Engineer: Which surface does the binder cover on this Mediterraneibacter nucleoside hydrolase?

Analyst: A largely helical face and the neighbouring N-terminal strand. All structures and effects here are predicted; none comes from measurement.

Engineer: The target is: MVMMGGTIAMRGNVSPMGEANVTGDPEACDKVFLSGMDVTAVGLDVTMKVRLKREHMEWLNRRRSARAAKAVSFLNRALEYYWYGNQMQNYCIDDCPLHDPLAAMYAGTTGILRTETRRARVECEGTYTRGMIVTDLREHPIPGGDIHFAVEADADRAIREFLSAFWEEESNKTV

The starting binder, our first parent sequence, is: GRRKVILSNPYNENQAIVSLLFAMPKGNDELFEDVRESLGSKGEKIAEILEETEDKDEAFDKILDFLS

Folding the sequences together gives this model.
């Protein structure tokens, strides 16, 4: 299972320590952590470092395949709206973190992220910490889930992989 | 062995839609279905388009028109 959510070393985005997806239902996320499933969490620790910039879109607009024209048009509109919202919340003017797309790409191309396994729980009670992923780095950690957290990204490769979906001819795919 | 992808998107649907737009040109049907399921009611409408439309290129155009 690959999920988009959380943060273990990066600041939160909806609270000081909480990422939006985990904070939306911390109890559910904690149950997933405790489930015994093989879970990989792709969180803000890497998504905030993989950024789609205007220069990438300018490059793509010149090179996208004819088949991808409608998808790229939608992408340009979605990113304009996202850049406006991101500017208001995060003061990022010229780029957009890839959150959900990065998790999706990792499921197909595991070499774009490096993971580390950490004993973890989700904080469900704290006034300031509800939605925090609590990792225990001590030699004898608390009972919890052993979760694979993305801790490093090959940002250039991830961006090239993302763009390749929109400029390469369909000749490289089965039909 | 397949890694199921779960996207939670109550606050930024555009990120999930962008993930869908990535999966379609790659021809990864399993990734596409995982992302579609994550889109809730929009994902259900996309499934209807796929059921009603046999040609993948035509279905793709209809999905993009719906999302536009």
């Amino acid at each position: 299972m690959v999920m988009m959510g959380g943060t273990i070393a990066m600041r939160g985005n909806v609270s000081p320590m909480g990422e939006a997806n985990v904070t939306g239902d911390p109890e559910a996320c904690d149950k997933v952590f405790l489930s015994g499933m093989d879970v990989t969490a792709v969180g803000l620790d890497v998504t905030m470092k993989v950024r789609l910039k205007r220069e990438h879109m300018e490059w793509l607009n010149r090179r996208r395949s004819a088949r991808a024209a409608k998808a790229v048009s939608f992408l340009n509109r979605a990113l304009e709206y996202y850049w406006y919202g991101n500017q208001m919340q995060n003061y990022c003017i010229d780029d957009c973190p890839l959150h959900d797309p990065l998790a999706a790409m990792y499921a197909g191309t595991t070499g774009i992220l490096r993971t580390e396994t950490r004993r973890a729980r989700v904080e469900c009670e704290g006034t300031y910490t509800r939605g925090m992923i609590v990792t225990d780095l001590r030699e004898h950690p608390i009972p919890g889930g052993d979760i694979h957290f993305a801790v490093e990204a090959d940002a250039d490769r991830a961006i090239r992989e993302f763009l390749s979906a929109f400029w390469e001819e369909e000749s490289n795919k089965t039909v | 062995g397949r890694r199921k992808v779960i996207l939670s998107n109550p606050y930024n649907e555009n990120q999930a839609i962008v993930s869908l737009l990535f999966a379609m040109p790659k021809g990864n049907d399993e990734l596409f279905e995982d992302v579609r399921e994550s889109l809730g009611s929009k994902g259900e409408k996309i499934a209807e388009i796929l059921e009603e439309t046999e040609d993948k290129d035509e279905a793709f155009d209809k999905i993009l028109d719906f999302l536009s």

The first variant changes binder arginine 2 to lysine and isoleucine 6 to lysine. Arg2 has no steady contact; Ile6 packs against target Met1 and pairs backbones with Val2 and Met4. Which way does this push binding?

Analyst: Downward, in the prediction, with no reliable pose. Lysine may suit that strand pairing less than β-branched isoleucine, but neither change is isolated.

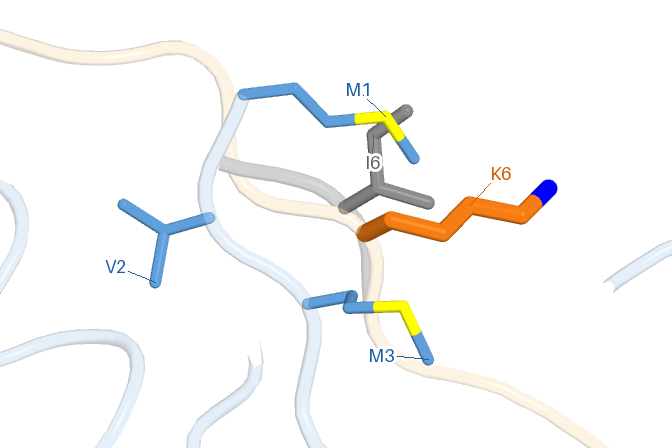
Isoleucine 6 to lysine beside target Met1, Val2 and Met3, with the old side chain gray, the new orange and the target blue. In every panel, a dashed line is a polar contact in that particular model; the text follows the consensus of the predictions, so the two can differ.

Engineer: Take valine 18 to isoleucine and phenylalanine 60 to glutamate. Val18 contacts target Leu75, Pro101 and Phe162; Phe60 grazes Ala71. Is binding unaffected?

Analyst: No, predicted binding rises, and both changes enter the parent sequence. Ile18 keeps the same partners, perhaps filling their hydrophobic pocket better; Glu60 has no steady contact here. Either could be responsible.

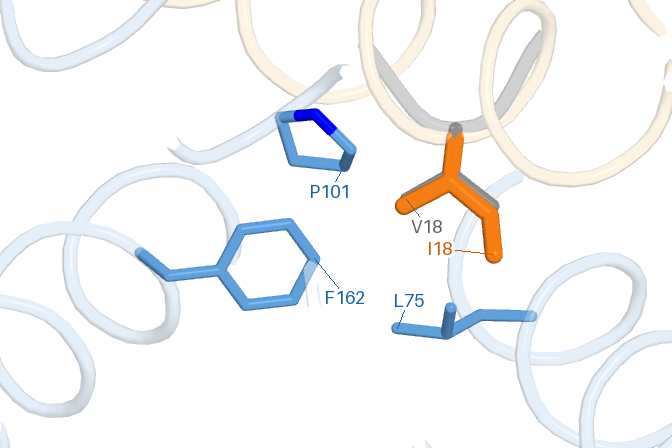
Valine 18 to isoleucine near target Leu75, Pro101 and Phe162.

Engineer: Next come phenylalanine 22 to tyrosine and serine 68 to asparagine. Phe22 lies against target Met105, Glu161, Phe162 and Ala165; Ser68 brushes Arg77. Is this a better binder?

Analyst: Yes, far better as modelled, and both carry forward. Tyr22 keeps the packing and hydrogen-bonds to target Glu161, while Asn68 hydrogen-bonds to Arg77. Both bonds may contribute.

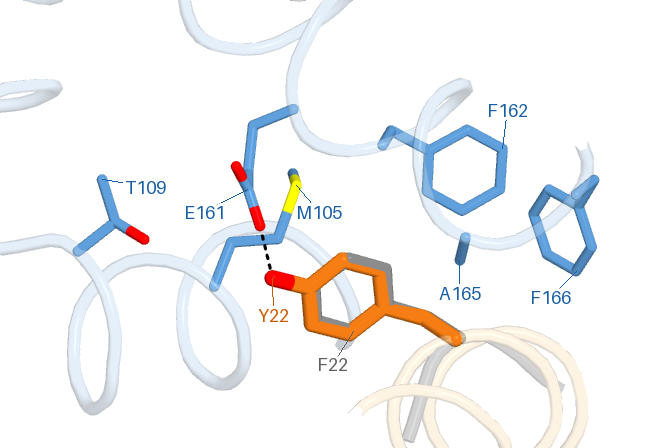
Phenylalanine 22 to tyrosine near target Met105, Glu161, Phe162 and Ala165.

Engineer: Rate tyrosine 22 to leucine, replacing that ring and its bond to target Glu161: helps, hurts or neutral?

Analyst: It hurts predicted binding badly. Leu22 packs against target Pro101, Met105, Phe162 and Phe166 but offers Glu161 no hydrogen bond, and binder Lys26 loses its links to Glu161 and Ser164. Hydrophobicity alone seems insufficient.

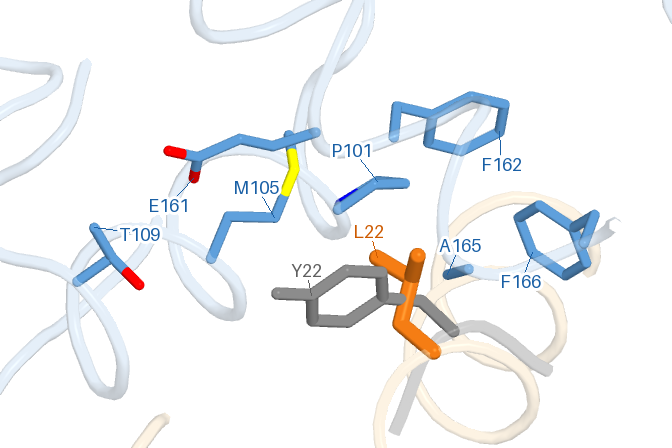
Tyrosine 22 to leucine near target Pro101, Met105, Glu161 and Phe162.

Engineer: Where do leucine 31 to lysine and asparagine 68 to valine send binding? Leu31 rests on target Ala104, and Asn68 bonds to Arg77.

Analyst: Steeply downward, by prediction. Lys31 only skims target Ala104 and Gly108, Val68 trades its hydrogen bond for packing on Phe74, and two salt bridges to Arg67 disappear. Each change plausibly mismatches its site's polarity.

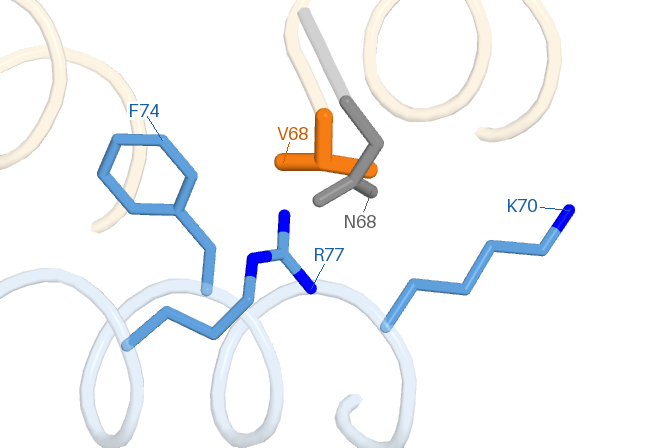
Asparagine 68 to valine near target Lys70, Phe74 and Arg77.

Engineer: Would serine 8 to asparagine with aspartate 61 to threonine leave binding alone? Ser8 has a backbone hydrogen bond with target Asn21; Asp61 forms a salt bridge with Lys70.

Analyst: No, computed binding drops sharply. Both replacements hardly reach those partners, and binder Ser19 loses its bond to target Asp100. Removing the charge opposite Lys70 may be part of the cost.

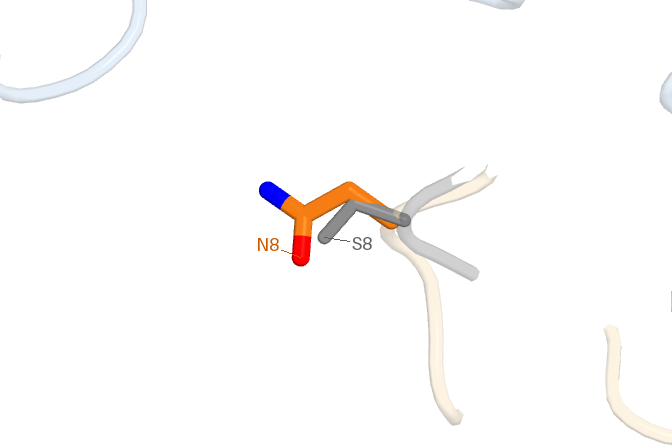
Serine 8 to asparagine, with no target residue close enough to draw.

Engineer: Ala16, on the binder's first helix, lightly touches target Asp100. Does alanine 16 to arginine make a better binder?

Analyst: No, a far poorer one in the model. Arg16 forms no salt bridge with Asp100, while the Ser19 bond to that target residue and both bridges to Arg67 vanish. The bulky side chain may unseat the helix.

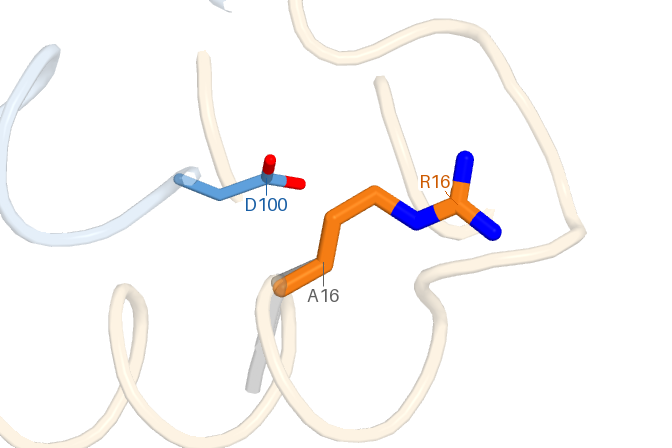
Alanine 16 to arginine beside target Asp100.

Engineer: How do you rate tyrosine 22 to aspartate with leucine 64 to isoleucine? Tyr22 occupies the target's Met105 and Glu161 patch; Leu64 contacts Lys70 and Ala71.

Analyst: The pair hurts predicted binding severely, leaving no dependable pose. Aspartate would remove the ring and face target Glu161 with like charge, though Ile64 may contribute.

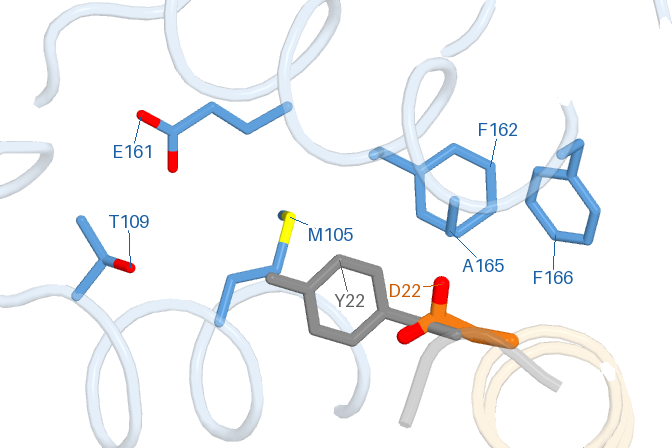
Tyrosine 22 to aspartate near target Met105, Glu161 and Phe162.

Engineer: Consider isoleucine 6 to serine and glutamine 15 to isoleucine. Ile6 lies along the target's first strand; Gln15 hydrogen-bonds to target Tyr82 and the backbone of Pro97, His99 and Asp100. Which way does binding move?

Analyst: Far downward, the prediction says, and placement becomes uncertain. Isoleucine cannot supply glutamine's side-chain hydrogen bonds, and serine offers little packing; either could matter.

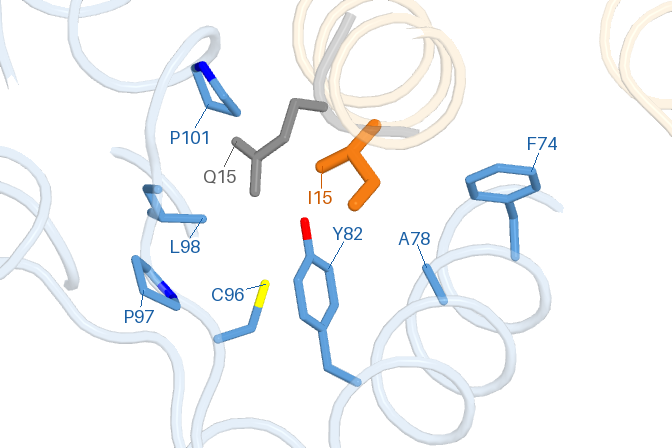
Glutamine 15 to isoleucine, laid onto the parent sequence's pose, near target Tyr82, Pro97 and Pro101.

Engineer: Is binding indifferent to lysine 4 to arginine plus isoleucine 17 to methionine? Lys4 pairs backbones with target Val2, and Ile17 contacts Phe74.

Analyst: No, it is predicted to fall heavily. Both contacts persist, yet links to target Arg67, Arg77 and Asp100 disappear elsewhere. The local contacts don't explain why.

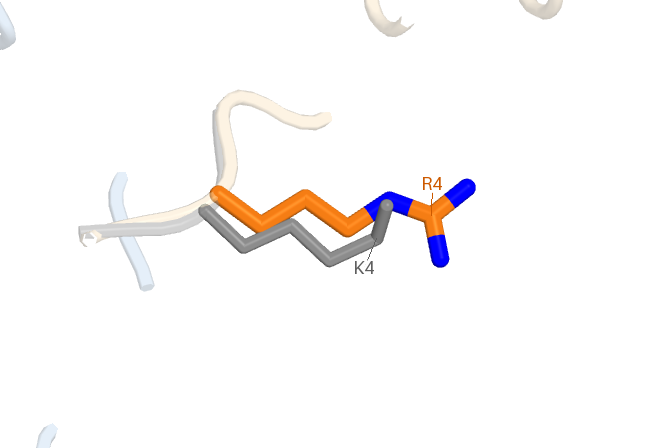
Lysine 4 to arginine, with no target residue within drawing range.

Engineer: Do asparagine 14 to glutamine and tyrosine 22 to phenylalanine give a better binder? Asn14 skims target Phe74 and Ala78; Tyr22 bonds to Glu161.

Analyst: No, a much poorer one as computed, without a trustworthy pose. Phe22 lacks the hydroxyl, but earlier designs dock with it, so the longer Gln14 may also interfere.

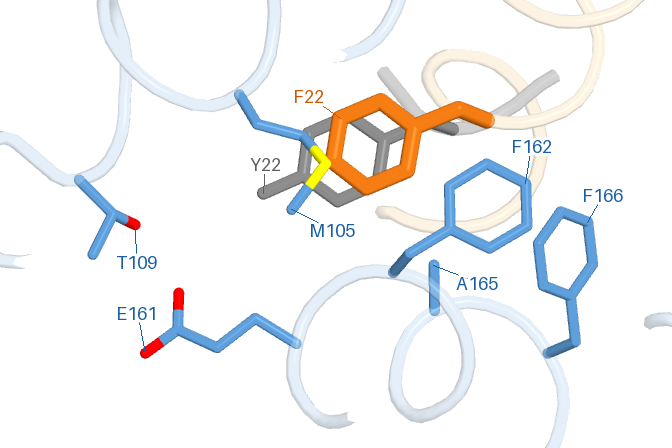
Tyrosine 22 to phenylalanine near target Met105, Glu161 and Phe162.

Engineer: Rate leucine 64 to phenylalanine with leucine 67 to isoleucine. Leu64 sits against target Lys70 and Ala71; Leu67 grazes Phe74.

Analyst: They hurt predicted binding. Both replacements keep the same partners, while binder Asn9 loses contact with target Asn21. The cause is unclear.

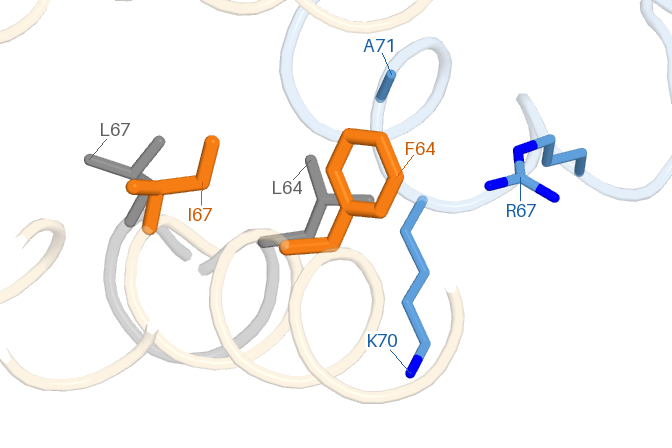
Leucine 64 to phenylalanine and leucine 67 to isoleucine near target Arg67, Lys70 and Ala71.

Engineer: Pro25, in the binder's first helix, contacts target Ala165. In which direction does proline 25 to phenylalanine push binding?

Analyst: Upward, as modelled, and it joins the parent sequence. Phe25 reaches target Arg67, Ala68, Ala71, Ala165 and Phe166, and binder Met24 gains a backbone hydrogen bond with Arg67. The ring probably fills space between two target helices; removing proline may also steady the binder's helix.

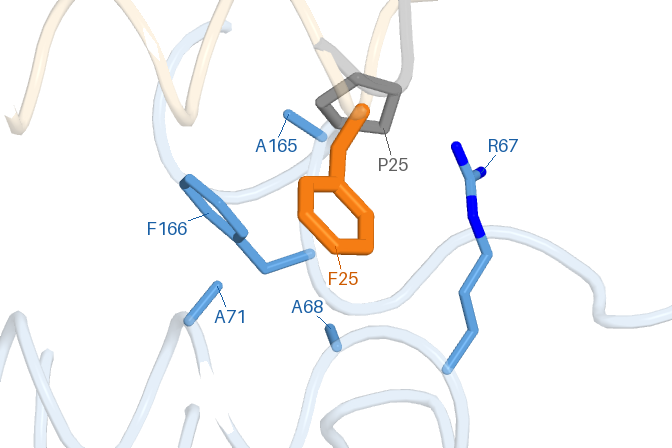
Proline 25 to phenylalanine among target Arg67, Ala68, Ala71, Ala165 and Phe166.

Engineer: Would glutamine 15 to arginine and leucine 67 to histidine leave binding unaffected? Gln15 bonds to target Tyr82 and the backbone around His99; Leu67 brushes Phe74 and Arg77.

Analyst: No, expected binding drops greatly. His67 rests on target Phe74, and Arg15 still packs but loses glutamine's hydrogen bonds. Binder Ala16 and Ser19 lose their bonds to target Asp100, suggesting arginine fits poorly, though it isn't isolated.

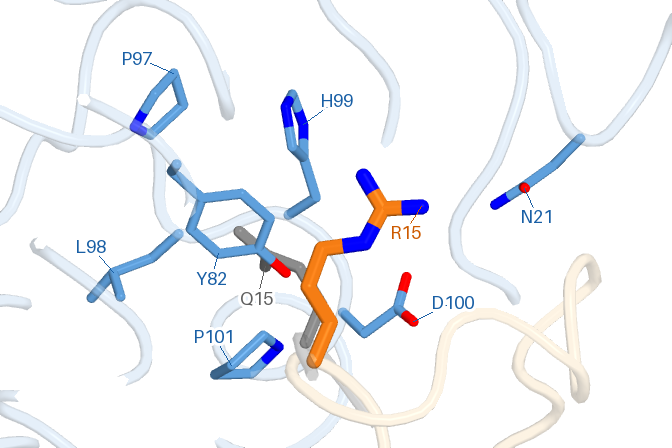
Glutamine 15 to arginine near target Tyr82, Pro97, His99 and Asp100.

Engineer: Is tyrosine 22 to phenylalanine with phenylalanine 25 to lysine a better binder? Tyr22 bonds to target Glu161; Phe25 spans the Ala68 and Phe166 helices.

Analyst: No, it is predicted to be poorer. Phe22 keeps its packing without the hydrogen bond. Lys25 bonds to target Arg67's backbone and contacts Ala165 and Phe166, but gives up Ala68 and Ala71. Both losses may count.

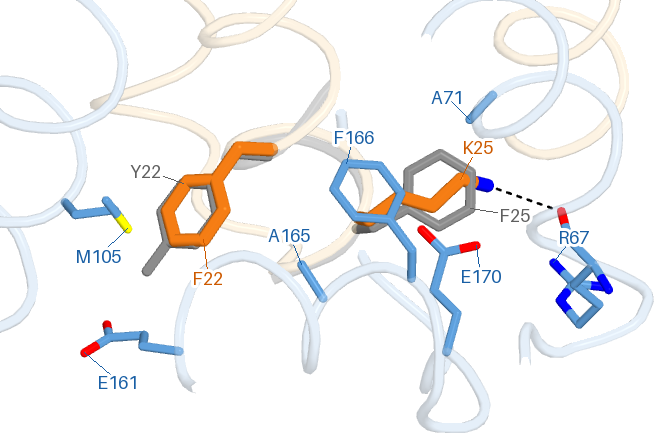
Tyrosine 22 to phenylalanine and phenylalanine 25 to lysine near target Arg67, Glu161 and Phe166.

Engineer: Rate glutamine 15 to lysine with isoleucine 17 to arginine. Gln15 has its hydrogen-bond network around target His99, and Ile17 contacts Phe74.

Analyst: They hurt in the prediction. Arg17 still contacts target Phe74, but of glutamine's hydrogen bonds Lys15 retains only the one to Pro97. Lysine can only donate, whereas an amide also accepts, which may explain part of the drop.

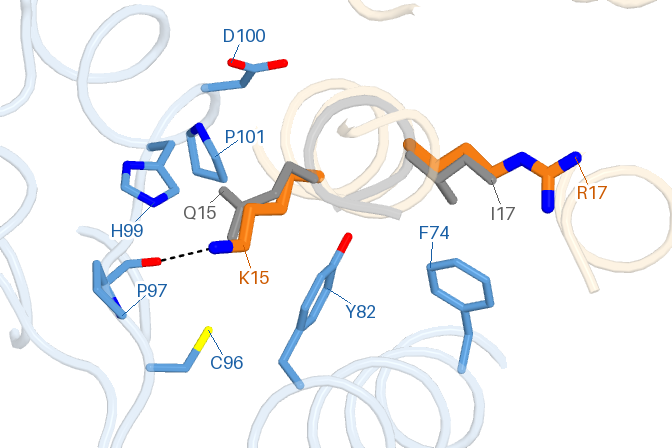
Glutamine 15 to lysine and isoleucine 17 to arginine near target Phe74, Tyr82 and Pro97.

Engineer: Which design comes out best?

Analyst: The one carrying Ile18, Tyr22, Phe25, Glu60 and Asn68, predicted to bind far better than the start, with a confidently modelled interface: GRRKVILSNPYNENQAIISLLYAMFKGNDELFEDVRESLGSKGEKIAEILEETEDKDEAEDKILDFLN

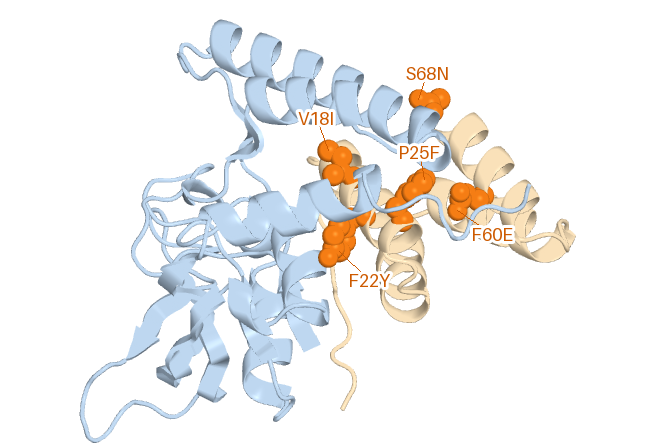
The final complex, target pale blue and binder pale orange, with side chains differing from the start as orange spheres.

Engineer: What does this target want from a binder?

Analyst: The predictions favor a first helix with glutamine at 15 for the target backbone around His99, a small residue at 16, and isoleucine at 18 against Leu75 and Phe162. They favor tyrosine at binder position 22 for packing and bonding to target Glu161, and phenylalanine at 25 between the target's helices.

Around that core, the best model pairs binder Lys4 and Ile6 with the target's first strand, and sets binder Glu60, Asp61 and Asn68 opposite target Arg67, Lys70 and Arg77. The predictions disfavor arginine at 16, leucine at 22 and, less certainly, replacing Gln15 or Ile6. Only the preferences at 16, 22 and 25 rest on single changes.